# Shaping a helical minibinder against a Moraxella OGFr-domain protein

A tyrosine, flanked along its helix by charged and hydrophobic side chains, marks the middle of this site. The target is the opioid growth factor receptor (OGFr) conserved domain-containing protein from Moraxella, and the binder is an 84-residue minibinder.

Target sequence: MNQITQFLQRKVSDNKGRQLADIWAFSDFQLEHTHNYIQWLFPIDKPSANNRYAPVLTENDIELCRQDMRIQENLIFSFNMMLKFWGIERQDCQFILIANQPQNHKLWLTRYNHNQLRISRVIRSLGLLGQIQLAKDFQYFVIKTAYDSQKVSEETMQNWLIAFDASSV

Starting binder: MDPDDEEFLRELRRFIAQLAELEEEFPESPGDGEPEVERIEEDFLSLVRRHPGELTSPKVRFYYNLVLFHVDYFLDLFRRFRSS

All structures and outcomes here are computed by a predictive model, and none is measured.

That tyrosine is target Y140, and the binder's third helix initially meets it with F69, H70, Y73 and F74. To one side lie target Y147, E154 and L161, and to the other Q133, K136 and D137. Each mutant is made from, and compared with, the best design so far, which we call the parent.

## Mutant 1

Predicted affinity following A20→S/R61→K turns out lower. On the binder's first helix, A20 only grazes target Y140, whereas serine hydrogen-bonds to target D148. Position 61 has no stable contact either way. Binder E24 gains a salt bridge to target K144 but approaches the like-charged D148, and binder Y73 loses its hydrogen bond to target D137. The new polar contacts apparently fail to repay these costs.

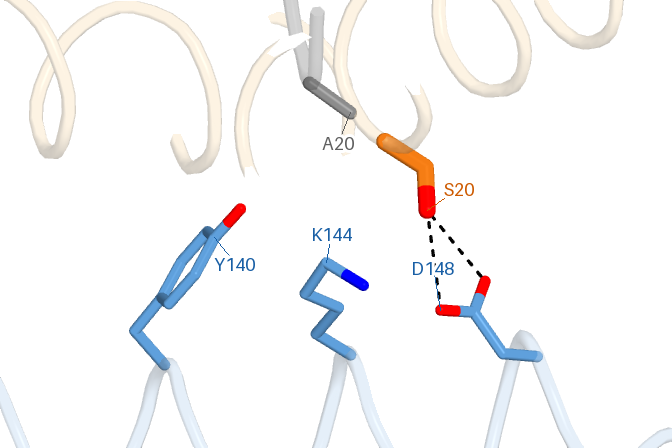
A20→S with target Y140, K144 and D148, showing the old side chain in gray, the new in orange and the target in blue. Dashes in these pictures mark polar contacts in a single prediction; the text counts only contacts that most of the models share.

## Mutant 2

Modelled binding under L12→M/K59→R is preserved. Position 12 stays out of the interface, and arginine at 59, on the third helix, packs and pairs with target E154 as lysine does. Either long cation seems to serve, and the parent stays.

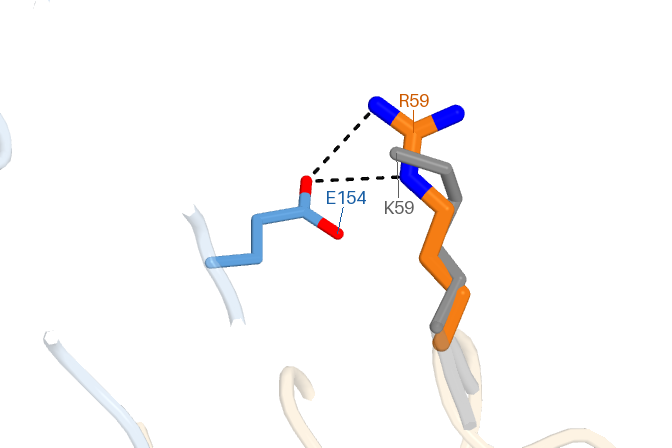
K59→R beside target E154.

## Mutant 3

With F69→N/R80→M, binding is expected to fall sharply. In the parent, F69 nestles among target Q139, Y140, I143 and L161, while R80 forms a salt bridge with target D137. The mutant cannot be placed reliably. Asparagine is a poor match for that largely hydrophobic patch and methionine has no charge, so either replacement could be responsible.

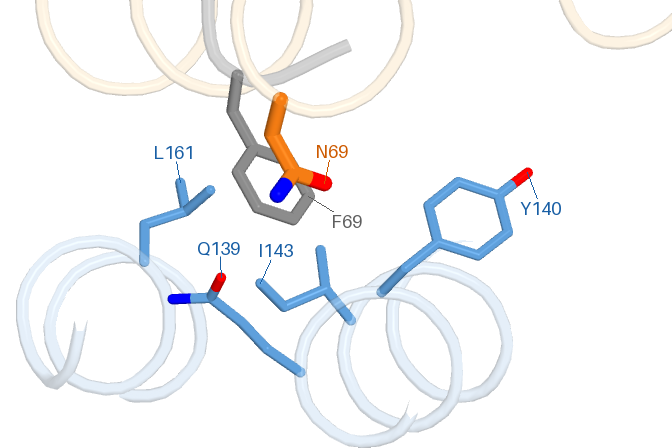
F69→N with target Q139, Y140, I143 and L161.

## Mutant 4

E38→R/R61→K/N65→S gives a weaker predicted binder. Neither 38, on the second helix, nor 61 holds a contact before or after. N65 rests against target L161, which the shorter serine hardly reaches. That lost packing may matter, even though binder E23 picks up target Y140 and K144.

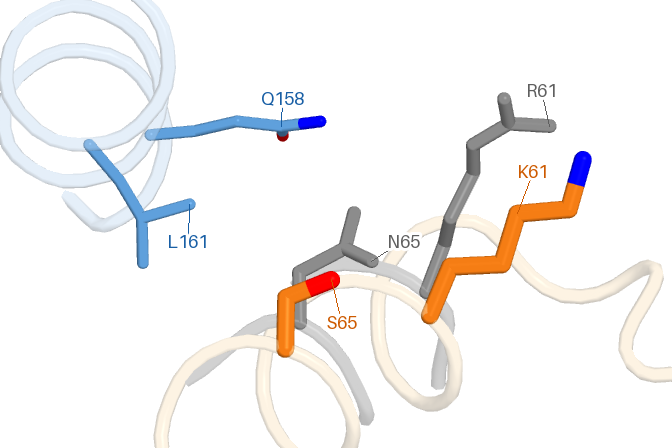
N65→S/R61→K near target Q158 and L161.

## Mutant 5

Once E25→R/K59→R/F74→L is introduced, the binder is predicted to bind more tightly. Position 25 makes no lasting contact, R59 keeps the E154 salt bridge, and leucine at 74 largely withdraws from target Y140. Meanwhile binder E23 hydrogen-bonds to Y140 and packs against it and target K144. K59→R was neutral in mutant 2, which hints at the other replacements, though neither is isolated. This becomes the parent, with all three carried forward.

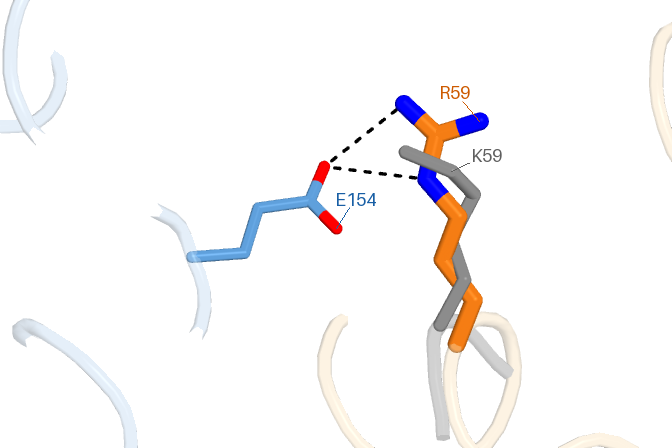
K59→R facing target E154.

## Mutant 6

Computed affinity following I16→K/F62→D/D76→Y is much lower, with no dependable pose. In the parent, I16 leans on target Y147, F62 covers target E154, M157 and Q158, and D76 pairs with target K136. The replacements put charges on two packing positions, including an acid beside E154, and remove the partner of K136. Any of these could hurt.

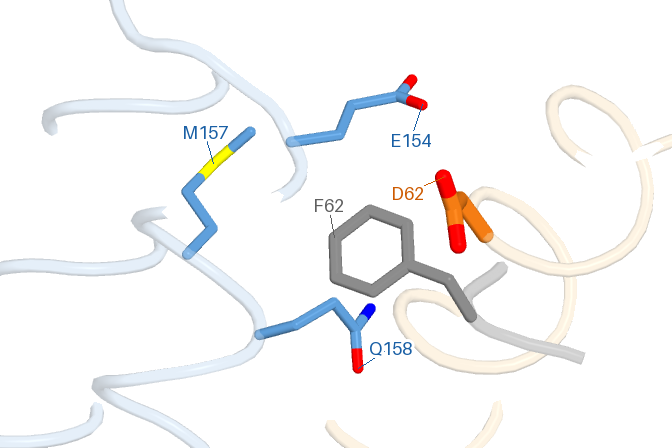
F62→D with target E154, M157 and Q158.

## Mutant 7

Predicted binding under F62→I/Y63→H/Y73→E is severely impaired, and the placement becomes uncertain. Besides the F62 ring, this removes Y63, which hydrogen-bonds to target E154, and Y73, which lies across target K136, D137 and Y140. Glutamate at 73 would also bring negative charge toward D137, where tyrosine offers a hydrogen bond.

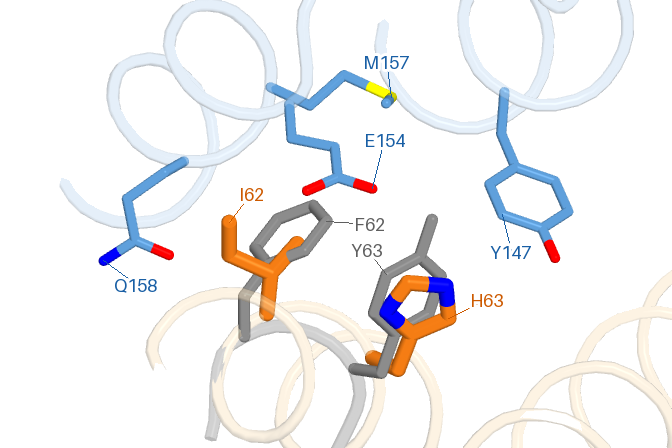
F62→I/Y63→H laid onto the parent's pose, with target Y147, E154, M157 and Q158.

## Mutant 8

With R59→Y/F62→M/D76→Q, we expect binding to drop far below the parent's. No trustworthy pose emerges. The salt bridges to target E154 and K136 both lose their binder charge, and flexible methionine replaces the flat ring at 62. We cannot separate these effects.

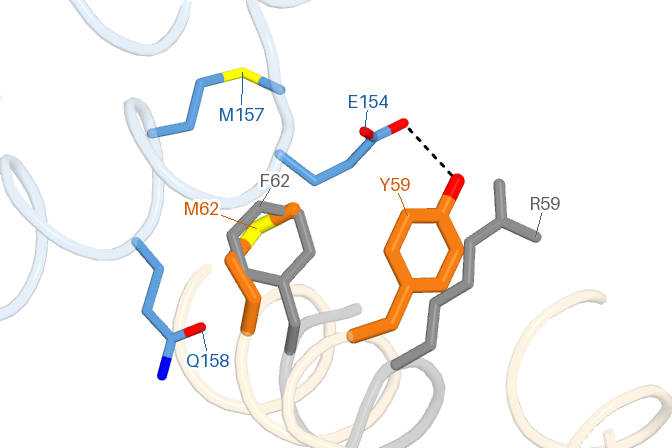
F62→M/R59→Y near target E154, M157 and Q158.

## Mutant 9

L66→H/F69→A/L74→K yields a much weaker predicted binder, in a different pose. Alanine gives up the contacts of F69, and position 66 moves from target Y147 to Y140, I143 and L161, much of the vacated patch. K74, whose leucine predecessor only brushes Y140, pairs with target D137. This rearrangement seems a poor substitute for the original packing.

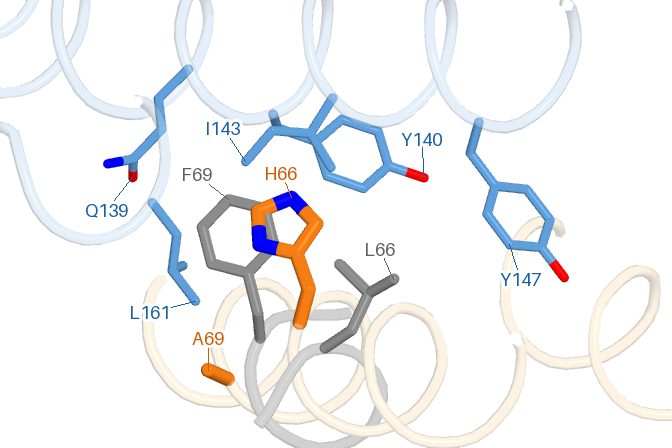
L66→H/F69→A with target Q139, Y140, I143, Y147 and L161.

## Mutant 10

With F62→N/L74→W/D76→S, the binder is predicted to become far weaker and has no reliable placement. Small polar residues replace the ring against target M157 and the acid opposite target K136. Tryptophan adds bulk near Y140, but we cannot tell where it settles.

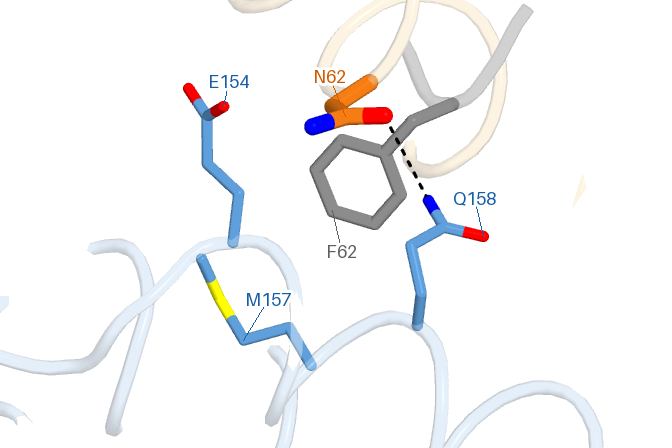
F62→N beside target E154, M157 and Q158.

## Mutant 11

Modelled affinity following L9→K/I16→F is much lower. Phenylalanine packs against target Y147 as isoleucine does, position 9 remains off the target, and binder H70 even gains a hydrogen bond to Y140. The contacts do not explain the drop. Lysine or the larger ring might disturb the binder's own helix packing.

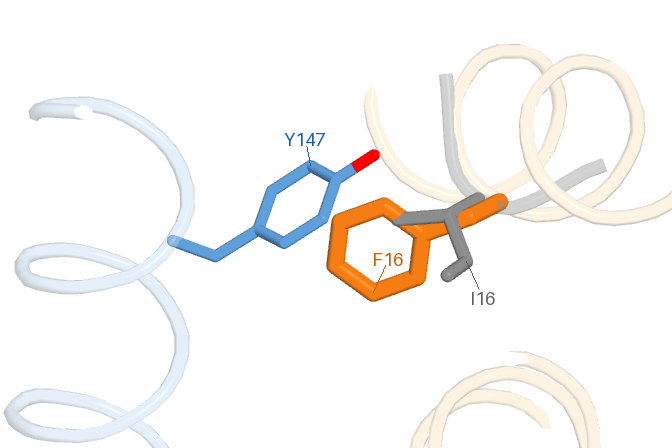
I16→F against target Y147.

## Mutant 12

Computed binding under I16→E/A20→G/Y63→F is badly impaired. Glutamate at 16 scarcely reaches target Y147. F63 packs there instead, lacking the hydroxyl that bonds to target E154. Position 20 makes no stable contact either way, though glycine may loosen the first helix. New binder contacts with target Q158 and L161 do not compensate.

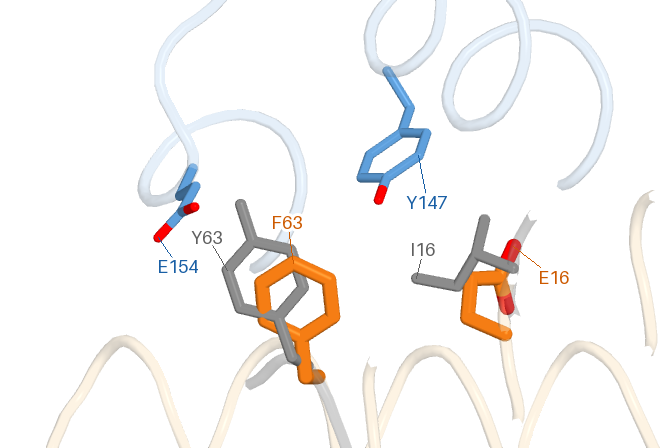
Y63→F/I16→E with target Y147 and E154.

## Mutant 13

With A20→F/R59→V/L74→F, binding is expected to stay about level. F20 newly reaches target K144 and Y147, and F74 returns to Y140. Valine gives up the E154 salt bridge, and binder Y63 loses its hydrogen bond to the same glutamate. Either the added packing offsets these losses or those bonds contribute little. The parent is retained.

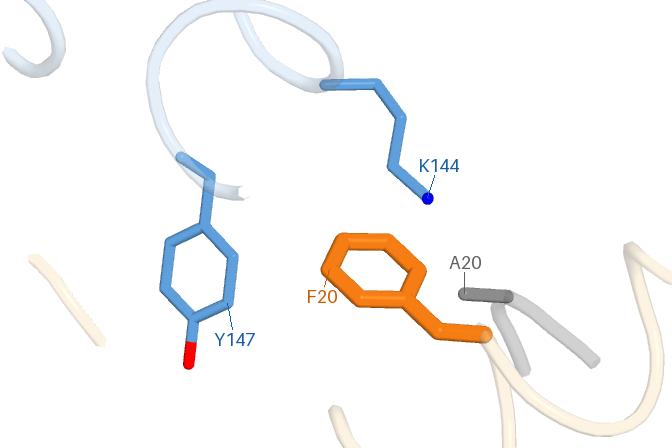
A20→F against target K144 and Y147.

## Mutant 14

R13→Q/F62→L/F69→T makes a weaker binder in the prediction. Position 13 skims target Y147 before and after. Leucine at 62 keeps target E154 and Q158 but misses M157, while threonine at 69 only grazes Y140 and L161. Both smaller side chains probably leave hydrophobic surface uncovered, and binder Y73 also loses its bond to target D137.

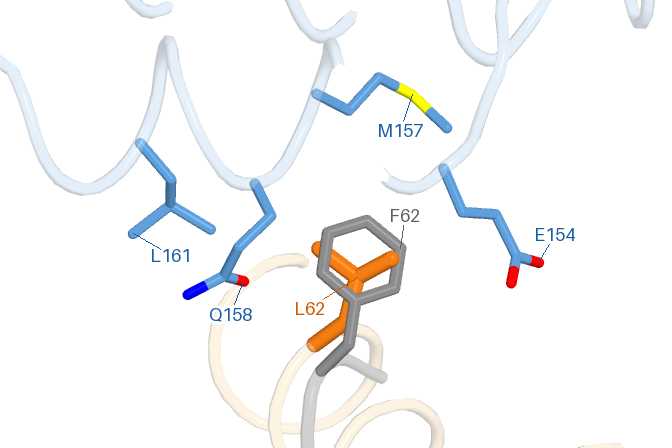
F62→L with target E154, M157, Q158 and L161.

## Mutant 15

Once R13→D/F62→M/Y63→L is introduced, predicted binding becomes far weaker. D13 turns a glancing contact with target Y147 into a hydrogen bond. However, M62 retains only E154, and L63 trades E154 for Y147. The shrunken coverage of target M157 and Q158 is one plausible cause.

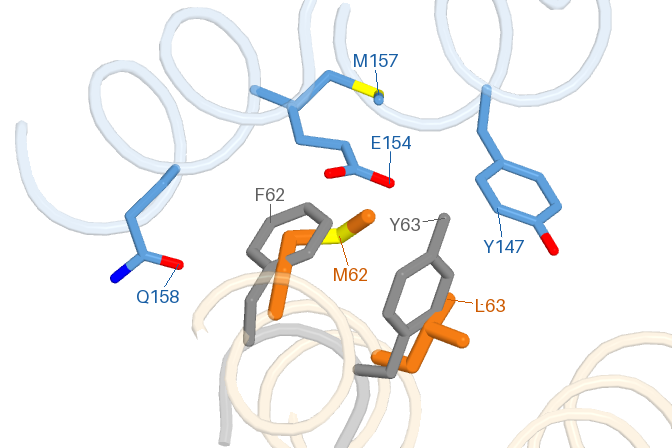
F62→M/Y63→L near target Y147, E154, M157 and Q158.

## Mutant 16

Predicted affinity following H70→T/L77→E is essentially unchanged. Threonine loses most of the histidine's contact with target Y140. Position 77, previously out of contact, now hydrogen-bonds to target Q133 but sits near the like-charged D137. Binder R80 exchanges its D137 salt bridge for a hydrogen bond to Q133, Y63 lets go of E154, and F62 spreads onto target Y147 and L161. Gains and losses seem to cancel, and the parent stands.

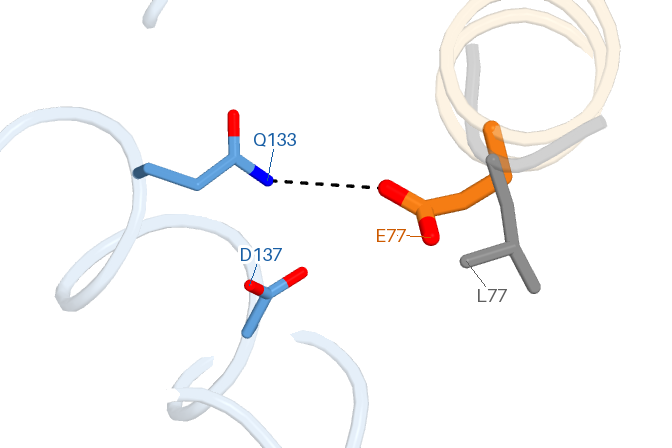
L77→E near target Q133 and D137.

## Mutant 17

Modelled binding under E23→V/R59→G is improved. Valine still packs on target Y140, giving up the glutamate's hydrogen bond and its contact with target K144, which binder A20 now meets. Glycine abandons the E154 salt bridge, consistent with mutant 13 tolerating its loss. A compact nonpolar group may suit the Y140 ring, but neither replacement is tested alone. Both are kept.

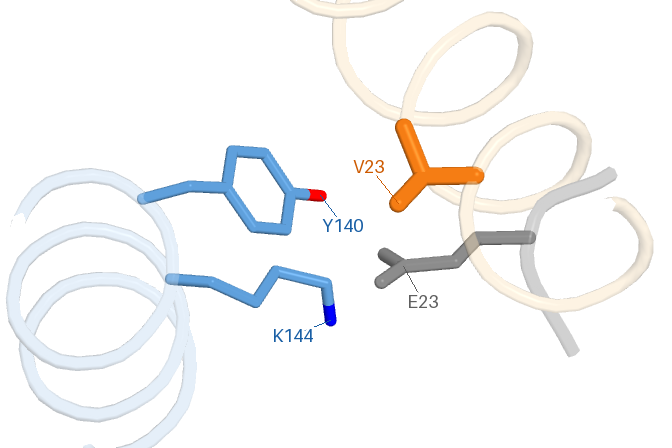
E23→V with target Y140 and K144.

## The best design

Mutant 17 is the best overall, with a confidently modelled interface and better predicted binding than the start. Its net replacements are E23→V/E25→R/K59→G/F74→L.

Final binder: MDPDDEEFLRELRRFIAQLAELVERFPESPGDGEPEVERIEEDFLSLVRRHPGELTSPGVRFYYNLVLFHVDYLLDLFRRFRSS

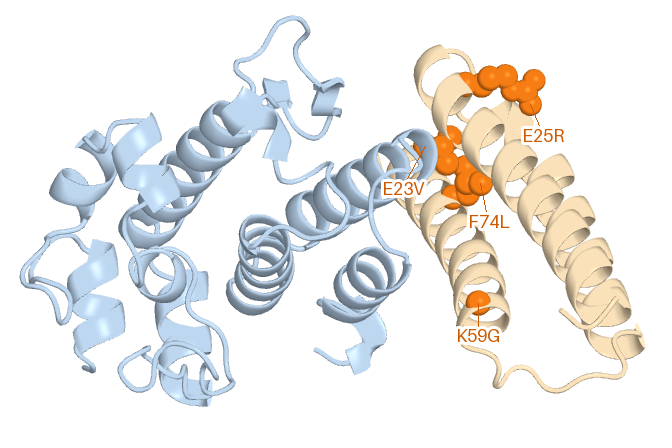
The final complex, with the target pale blue, the binder pale orange and side chains that differ from the start as orange spheres.

## What this target wants

The predictions favor an aromatic face on the binder's third helix. F62 covers target E154, M157, Q158 and L161, and F69 covers Q139, Y140, I143 and L161. Y63 and Y73 combine ring packing with hydrogen bonds to target E154 and D137, while the aliphatic I16 and L66 meet target Y147. Every mutant altering one of these positions fares worse, although always with other replacements present.

The edges appear more forgiving. Small nonpolar A20 and V23 suit target K144 and Y140 in the final model. D76 and R80 complement target K136 and D137, though the R80 bridge can be traded away. Position 59 needs no positive charge, and 74 accepts leucine or phenylalanine.

The predictions argue against shrinking the central rings, putting charges on packing positions, or giving up hydrophobic coverage for an extra polar bond.